The starting design is a 90-residue minibinder that lays its first helix across the FKBP-type PPIase domain of trigger factor from Prochlorococcus marinus.

Target sequence: GDIAVVSFSGTYDDDGSAIEGGSSESMDVDLEDGQMIPGFVEGIIGMSLGSEKTVDCHFPDDYSKEDARGRKASFVINLKELKTRELP

Starting binder sequence: SVKDAFAYANLFFARMEPRMKAALKYLDDDDKKVIKKANRAMKKMDKVIDKAAAEEDDDNKELVKEIQEAMGDFMDAFKDTEAAVRKKLQ

Structure prediction before any mutation:
């Protein structure tokens, strides 16, 4: 499976505020394991290296973290690298 | 860094908590050990995310490790929960 190295920053759609714990300058994202918030990985698929894209996500209505619960989010994602995962 | 681990854990938990809760709906009193493990794993994730949000030292390697362990423990509990659900559906 492929690994994308991204930077991103997230804001809530309703008030434009920054998502606490919603940004990273460099994160390795497994594009096949399905463990990330819905929409995030799907938005990365098909991006060109060095490109930027805004991806819409939605925190679940029953999410334990009240500040994020049920809120719509926009993540500005920059694709920095594409790596092929090599298994031992 | 704590900031990167926090971001990963947030996006991970947003995906995985509802999956665990949905799977647990299929279980009953016969599965109490599996249910207890799953509930403990969810509480641990909730706690480490709170710790990460409050952490001022981005180089707190012990907290980064604690966050990673919480995600691993969550996945172990989730696999056990899924196995129990499959057994119920036979």
């Amino acid at each position: 499976g492929d690994i994308a190295v991204v930077s991103f920053s997230g804001t809530y759609d309703d008030d434009g505020s920054a998502i606490e714990g919603g940004s990273s300058e460099s994160m390795d994202v497994d594009l096949e394991d399905g463990q990330m918030i819905p929409g995030f990985v799907e938005g990365i698929i098909g991006m060109s290296l060095g490109s930027e894209k805004t991806v819409d996500c939605h925190f679940p209505d029953d999410y334990s973290k009240e500040d994020a619960r049920g809120r719509k989010a926009s993540f500005v994602i920059n694709l920095k690298e594409l790596k092929t995962r090599e298994l031992p | 860094s704590v900031k990167d681990a926090f971001a990963y854990a947030n996006l991970f938990f947003a995906r995985m908590e509802p999956r665990m809760k949905a799977a647990l709906k299929y279980l009953d009193d016969d599965d109490k050990k599996v249910i207890k493990k799953a509930n403990r794993a969810m509480k641990k994730m909730d706690k480490v995310i709170d710790k990460a949000a409050a952490e001022e030292d981005d180089d707190n390697k012990e907290l980064v490790k604690e966050i990673q362990e919480a995600m691993g423990d969550f996945m172990d509990a989730f696999k056990d929960t899924e196995a129990a659900v499959r057994k119920k559906l036979q």

Binder Leu11 sits in a hydrophobic pocket of the target, with Ala14 against an adjoining patch. The binder's second helix reaches target Lys65, and its third touches target Gln35. Every effect described rests on a structure predictor's score for the interface, so structures and outcomes alike are computed, not measured.

What does Asn10Lys/Arg15Asn do, given that binder Asn10 hydrogen-bonds to target Glu20, Gly21 and Tyr63, while Arg15 bonds to target Gly34 and lies against Gln35, Met36 and Pro38?

The variant scores below the starting design and is dropped. It cannot be placed reliably on the target, so contacts do not explain the loss.

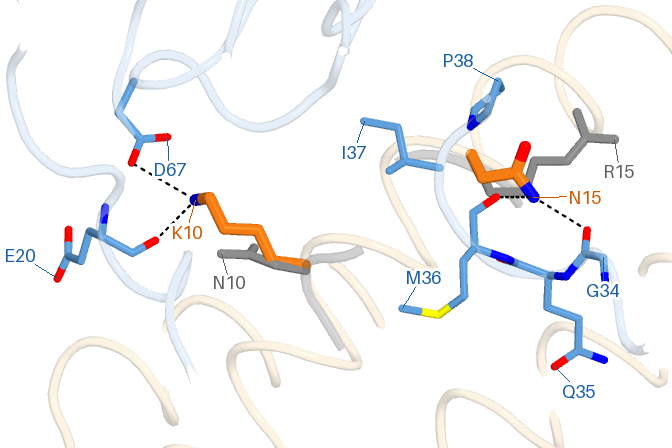
Arg15Asn and Asn10Lys, with old side chains gray, new ones orange, and target residues including Glu20 and Gln35 blue. Each close-up shows one of several predicted models, with close polar atoms joined by dashes; the text counts only contacts that most of the models share.

Binder Ala14 rests on target Ile37, Phe59 and Tyr63, whereas Ala52 and Gln68 make no lasting contact. How does Ala14Gly/Ala52Gly/Gln68Glu fare?

It is predicted to be strongly deleterious, with no dependable placement. Glycine may leave a gap at position 14 and loosen the helices, though no mutation is tested alone.

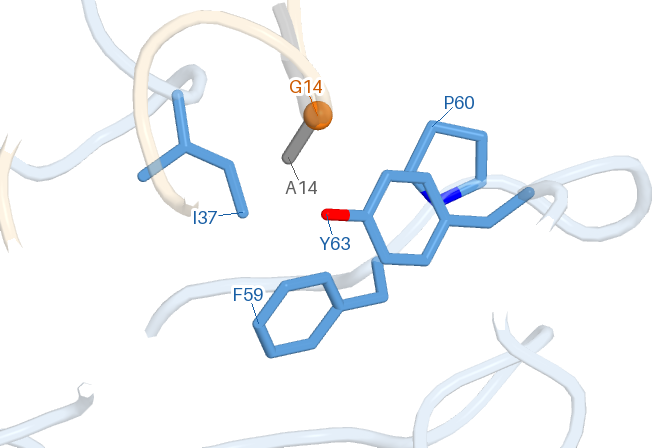
Ala14Gly beside target Ile37, Phe59 and Tyr63.

What follows from Phe13Glu/Asp46Ser, which replaces a ring lying on target Tyr63 and Ser64 and an acid paired with target Lys65?

This variant scores far below the start. Its position is uncertain, but giving up both aromatic packing and a salt bridge is a plausible cause.

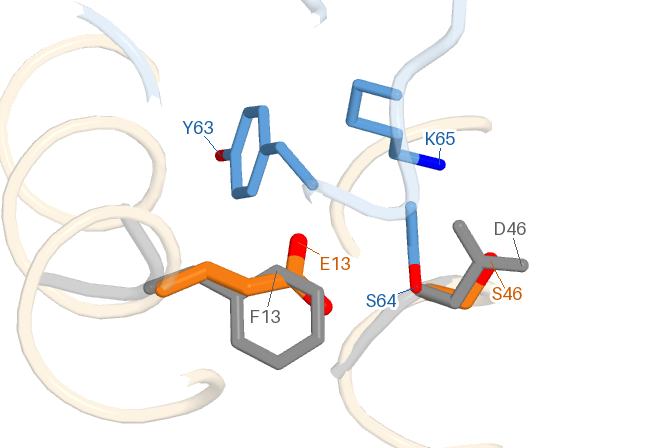
Phe13Glu/Asp46Ser overlaid on the earlier pose, with target Tyr63, Ser64 and Lys65.

Binder Leu11 contacts target Phe8, Met36, Ile37, Phe40 and Phe75, and Arg15 lies along the target's Gly34 loop. What is the effect of Leu11Ala/Arg15Val?

The pair is predicted to destabilize the complex greatly, and no clear binding mode emerges. Alanine probably underfills the pocket, while valine suits helices poorly.

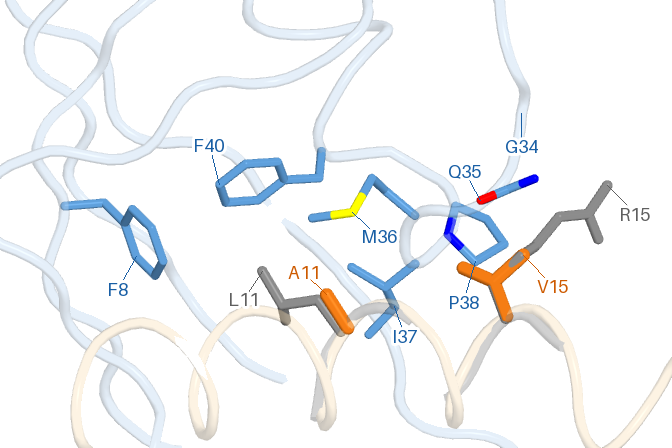
Leu11Ala/Arg15Val overlaid on the earlier pose, near target Phe8, Met36 and Phe40.

How does Phe13Gln/Ala14Ile/Asp50Glu compare, when binder Phe13 and Ala14 both touch target Tyr63 and Asp50 forms a salt bridge with target Lys65?

It is far inferior by the score, so the starting design stays. There is no trustworthy pose, but isoleucine may be too bulky for the space alanine occupies.

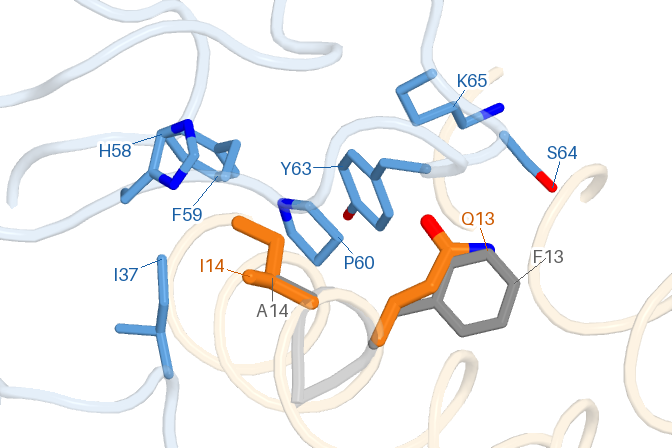
Ala14Ile and Phe13Gln overlaid on the earlier pose, near target Ile37, Phe59 and Tyr63.

Binder Tyr8 leans on target Met27 and Met36, Phe13 on target Tyr63 and Ser64, and Arg15 on the target's Gly34 loop. What comes of Tyr8Arg/Phe13Arg/Arg15Gly?

The variant scores above the start and becomes the best design so far. Arg8 keeps both methionine contacts and bonds to the backbone of target Asp28, while Arg13 lies against and hydrogen-bonds to target Tyr63. Gly15 only grazes the loop, and binder Arg19 takes over the bond to target Gly34. The new bonds may outweigh contacts lost elsewhere, such as binder Lys3 with target Ser23, but no single mutation can be credited.

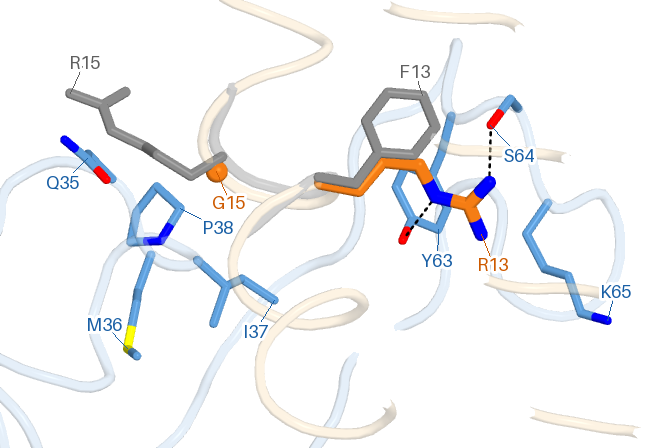
Arg15Gly and Phe13Arg with target Gln35, Pro38 and Tyr63.

On this new background, what does Asn10Phe/Gly15Phe/Glu17Asp do? Binder Asn10 bonds to target Glu20 and Gly21, Gly15 skims target Gln35 through Pro38, and Glu17 bonds to target Ser64.

Predicted binding is much weaker, and the placement is unresolved. Phenylalanine lacks asparagine's hydrogen-bonding groups, and aspartate may fall short of the serine.

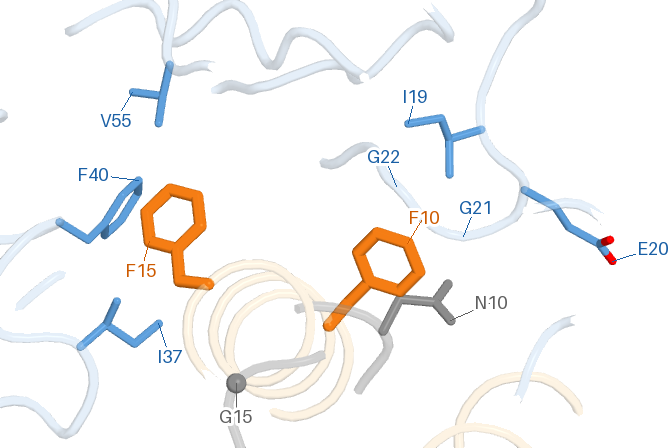
Asn10Phe and Gly15Phe near target Glu20, Gly21 and Ile37.

What about Leu11Tyr/Ala53His, which changes the binder's pocket leucine and an alanine that brushes target Glu20?

It scores far below the best design so far, without a reliable pose. Tyrosine's size and hydroxyl group probably suit the nonpolar pocket poorly.

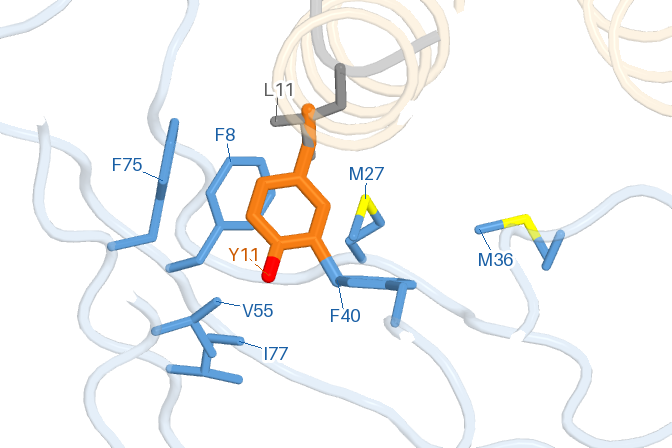
Leu11Tyr among target Phe8, Met36, Phe40 and Phe75.

Binder Glu17 bonds to both backbone and side chain of target Ser64, which binder Asp46 now scarcely reaches. How does Glu17Tyr/Asp46Leu turn out?

The change is predicted to be highly deleterious. Tyr17 finds no stable partner, while Leu46 settles against the serine and Leu11 regains packing with target Ile37. Nonpolar contact apparently cannot replace the lost hydrogen bonds.

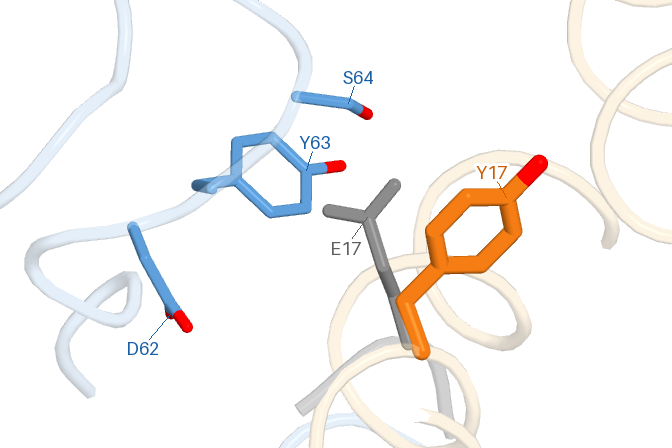
Glu17Tyr beside target Asp62, Tyr63 and Ser64.

What happens with Ala7Tyr/Asn10Leu/Asp46Tyr? Binder Ala7 lightly touches target Phe8, Met27 and the Gly21 loop, Asn10 bonds to that loop, and Asp46 grazes target Ser64.

By the score it is far inferior, and its docking is uncertain. Crowding at position 7 and loss of the amide at position 10 are both possible causes.

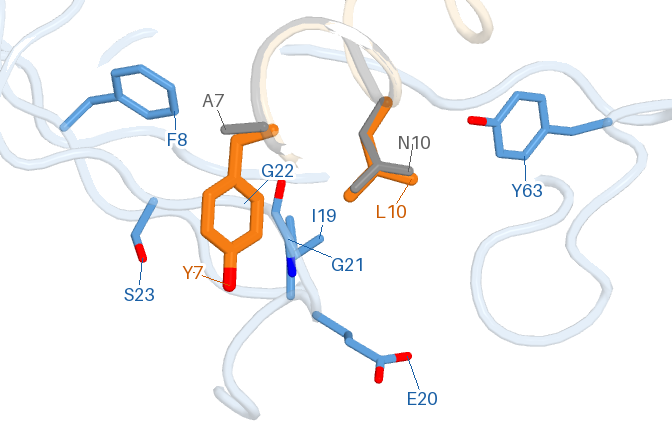
Ala7Tyr and Asn10Leu overlaid on the earlier pose, near target Phe8, Gly21 and Ser23.

Binder Asn10 bonds to the target backbone at Glu20 and Gly21, and binder Arg19 does so at Gly34. Where does Asn10Glu/Arg19Glu land?

It scores far below the best design so far, with no settled pose. Glutamate cannot donate hydrogen bonds to backbone carbonyls, and this acidic target may also repel it.

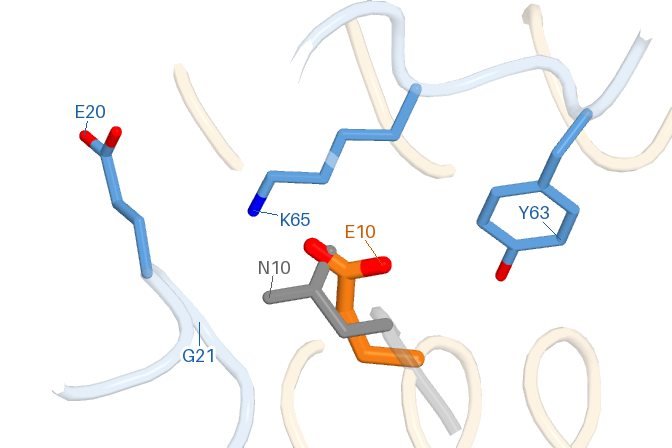
Asn10Glu near target Glu20, Gly21 and Tyr63.

How does Asn10Ser/Leu11Phe perform, shortening the residue bonded to the target's Gly21 loop and enlarging the one in the pocket?

It is predicted to bind much more weakly and cannot be positioned with confidence. Serine may not reach the loop, or the pocket may exclude even a nonpolar ring.

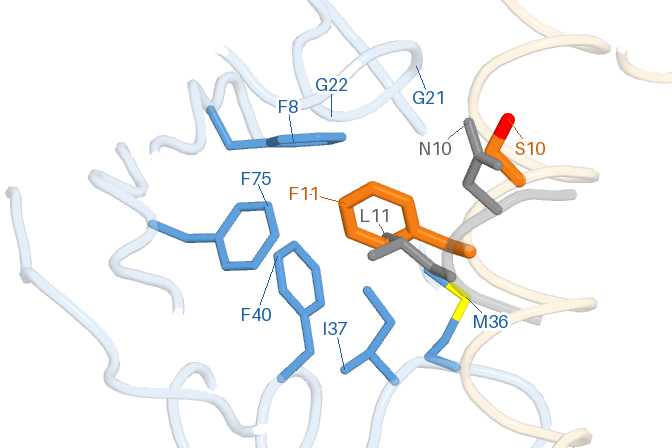
Leu11Phe and Asn10Ser with target Phe8, Gly21 and Phe40.

Binder Asp4 bonds to target Ser24, and Phe6 covers target Glu20 and Gly21. What is the effect of Asp4Asn/Phe6Arg?

The pair is predicted to stabilize the complex and is carried forward. Asn4 keeps its bond and adds one to the backbone of target Ser26, while Arg6 retains the packing and forms a salt bridge with target Glu20. Both mutations make the binder more positive, which probably suits an acidic surface.

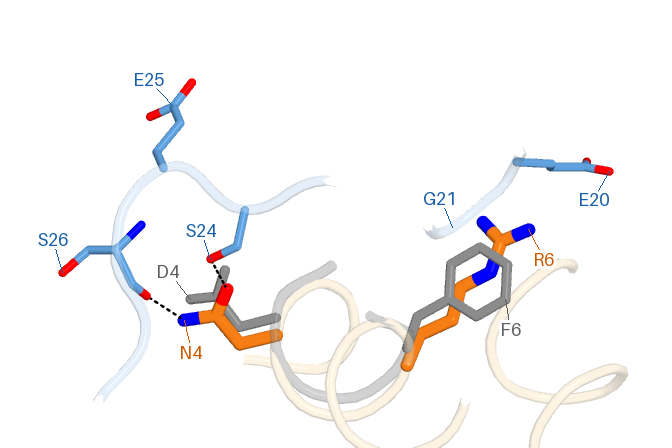
Asp4Asn/Phe6Arg with target Glu20, Ser24 and Ser26.

What does Met16Leu/Arg19Val do, with binder Met16 resting on target Gln35 and Arg19 bonded to target Gly34?

The variant scores far below the best design so far and lacks a dependable pose. Valine's side chain cannot make that bond, which may account for part of the drop.

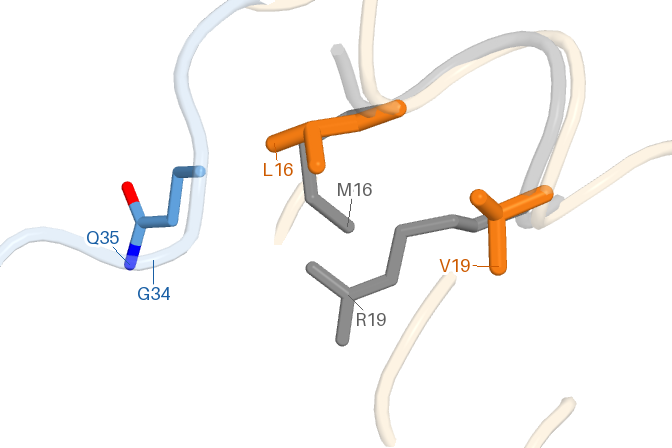
Arg19Val and Met16Leu overlaid on the earlier pose, with target Gly34 and Gln35.

And Arg19Lys/Ile35Lys, which alters the same partner of target Gly34 along with a binder isoleucine that has no regular target contact?

It is predicted to be roughly neutral and is not kept. Lys19 preserves the backbone bond and Lys35 gains no steady contact, suggesting that lysine can stand in for arginine here.

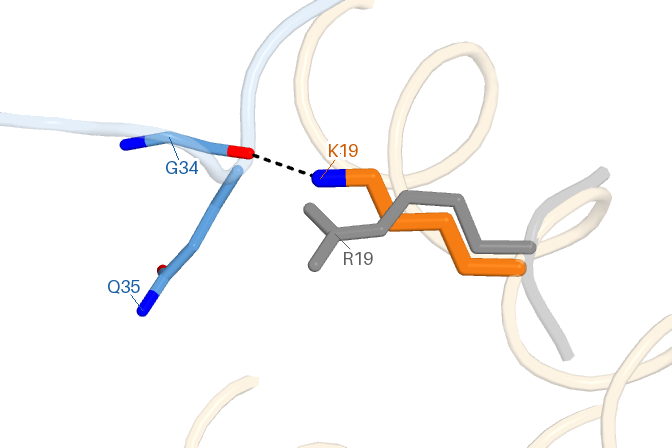
Arg19Lys beside target Gly34 and Gln35.

Binder Arg6 pairs with target Glu20 and touches Gly21, while binder Met45 and Asp76 have no persistent target partners. How does Arg6Leu/Met45Phe/Asp76Glu fare?

It is inferior by the score. Leu6 touches only target Gly21, and binder Asp46 loses a hydrogen bond it has by now formed to target Ser64. Either loss could contribute.

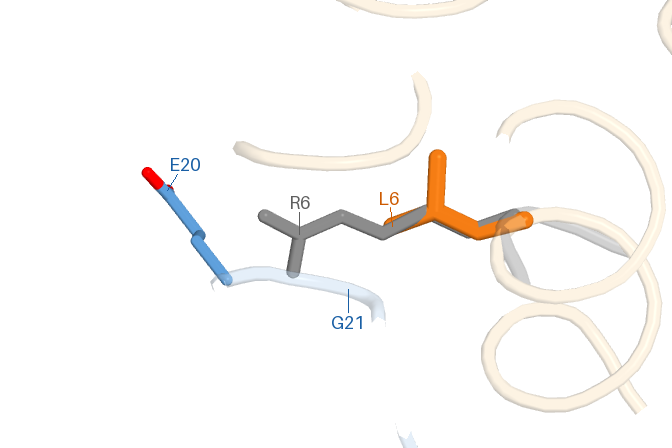
Arg6Leu with target Glu20 and Gly21.

What results from Arg19Lys/Asp46Asn, at binder positions bonded to target Gly34 and Ser64 respectively?

This variant is predicted to bind more tightly and becomes the best design so far. Both bonds persist, so these contacts do not explain the gain. Since Arg19Lys appears in an earlier neutral variant, removing the charge at position 46 may be what helps, though neither mutation is isolated.

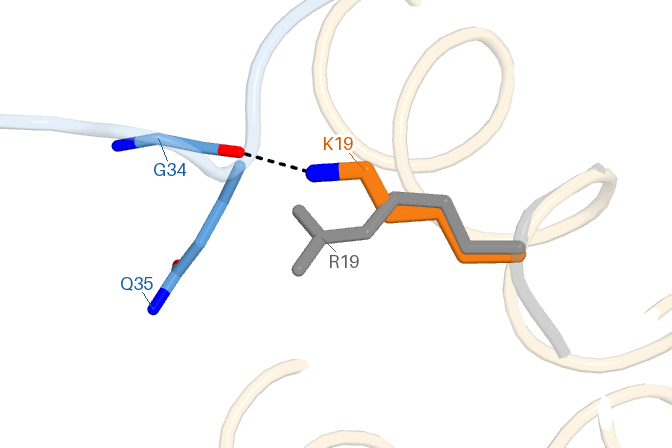
Arg19Lys near target Gly34 and Gln35.

Binder Ala7 skims target Phe8, Gly21, Ser23 and Met27, and Asn10 now bonds only to target Gly21. What does Ala7Leu/Asn10Gln bring?

It scores far below the best design so far. Leu7 presses against target Phe8, Gly22, Ser23 and Met27, and Gln10 bonds to target Glu20, Gly21 and Tyr63. However, binder Arg8, Leu11 and Glu17 lose their packing with target Met27, Phe75 and Tyr63 respectively. The larger side chains may lever the helix out of its seat.

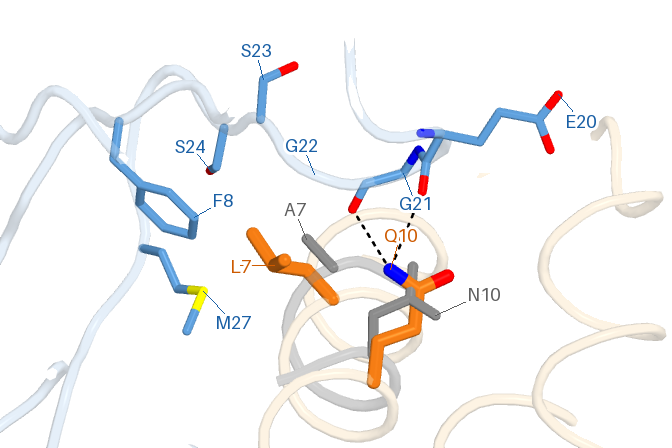
Ala7Leu/Asn10Gln with target Phe8, Gly21, Ser23 and Met27.

The best design overall carries Asp4Asn/Phe6Arg/Tyr8Arg/Phe13Arg/Arg15Gly/Arg19Lys/Asp46Asn. It scores far above the start, and its interface is predicted with confidence.

Final binder sequence: SVKNARARANLFRAGMEPKMKAALKYLDDDDKKVIKKANRAMKKMNKVIDKAAAEEDDDNKELVKEIQEAMGDFMDAFKDTEAAVRKKLQ

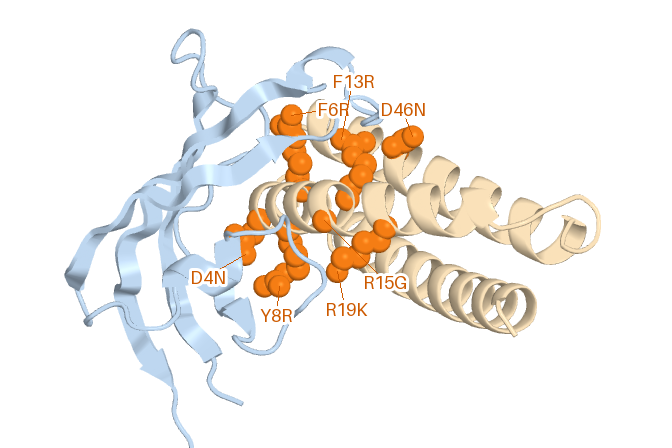
The final complex, with the target pale blue, the binder pale orange and side chains that differ from the start as orange spheres.

For this target, the predictions favor a helix with a closely fitted nonpolar center: binder Leu11 in the pocket of target Phe8, Met36, Phe40 and Phe75, Ala14 against target Ile37, Phe59 and Tyr63, and a small residue at position 7. Binder Phe12, Met16 and Met75 add packing around target Gln35.

Around that center they favor hydrogen bonds, many to the target backbone. Binder Asn4 reaches target Ser24 and Ser26, Arg8 target Asp28, Asn10 target Gly21, and Arg13 target Tyr63. Lysine or arginine at position 19 meets target Gly34, while binder Glu17 and Asn46 hold target Ser64. Arginine also suits position 6, although its salt bridge is absent from the final model.

Because the mutations come in groups, the cautions are inferences. The predictions disfavor resizing positions 11 or 14, enlarging position 7, replacing Asn10 or Glu17, removing the hydrogen-bond donor at position 19, and introducing acids at positions 10, 13 or 19.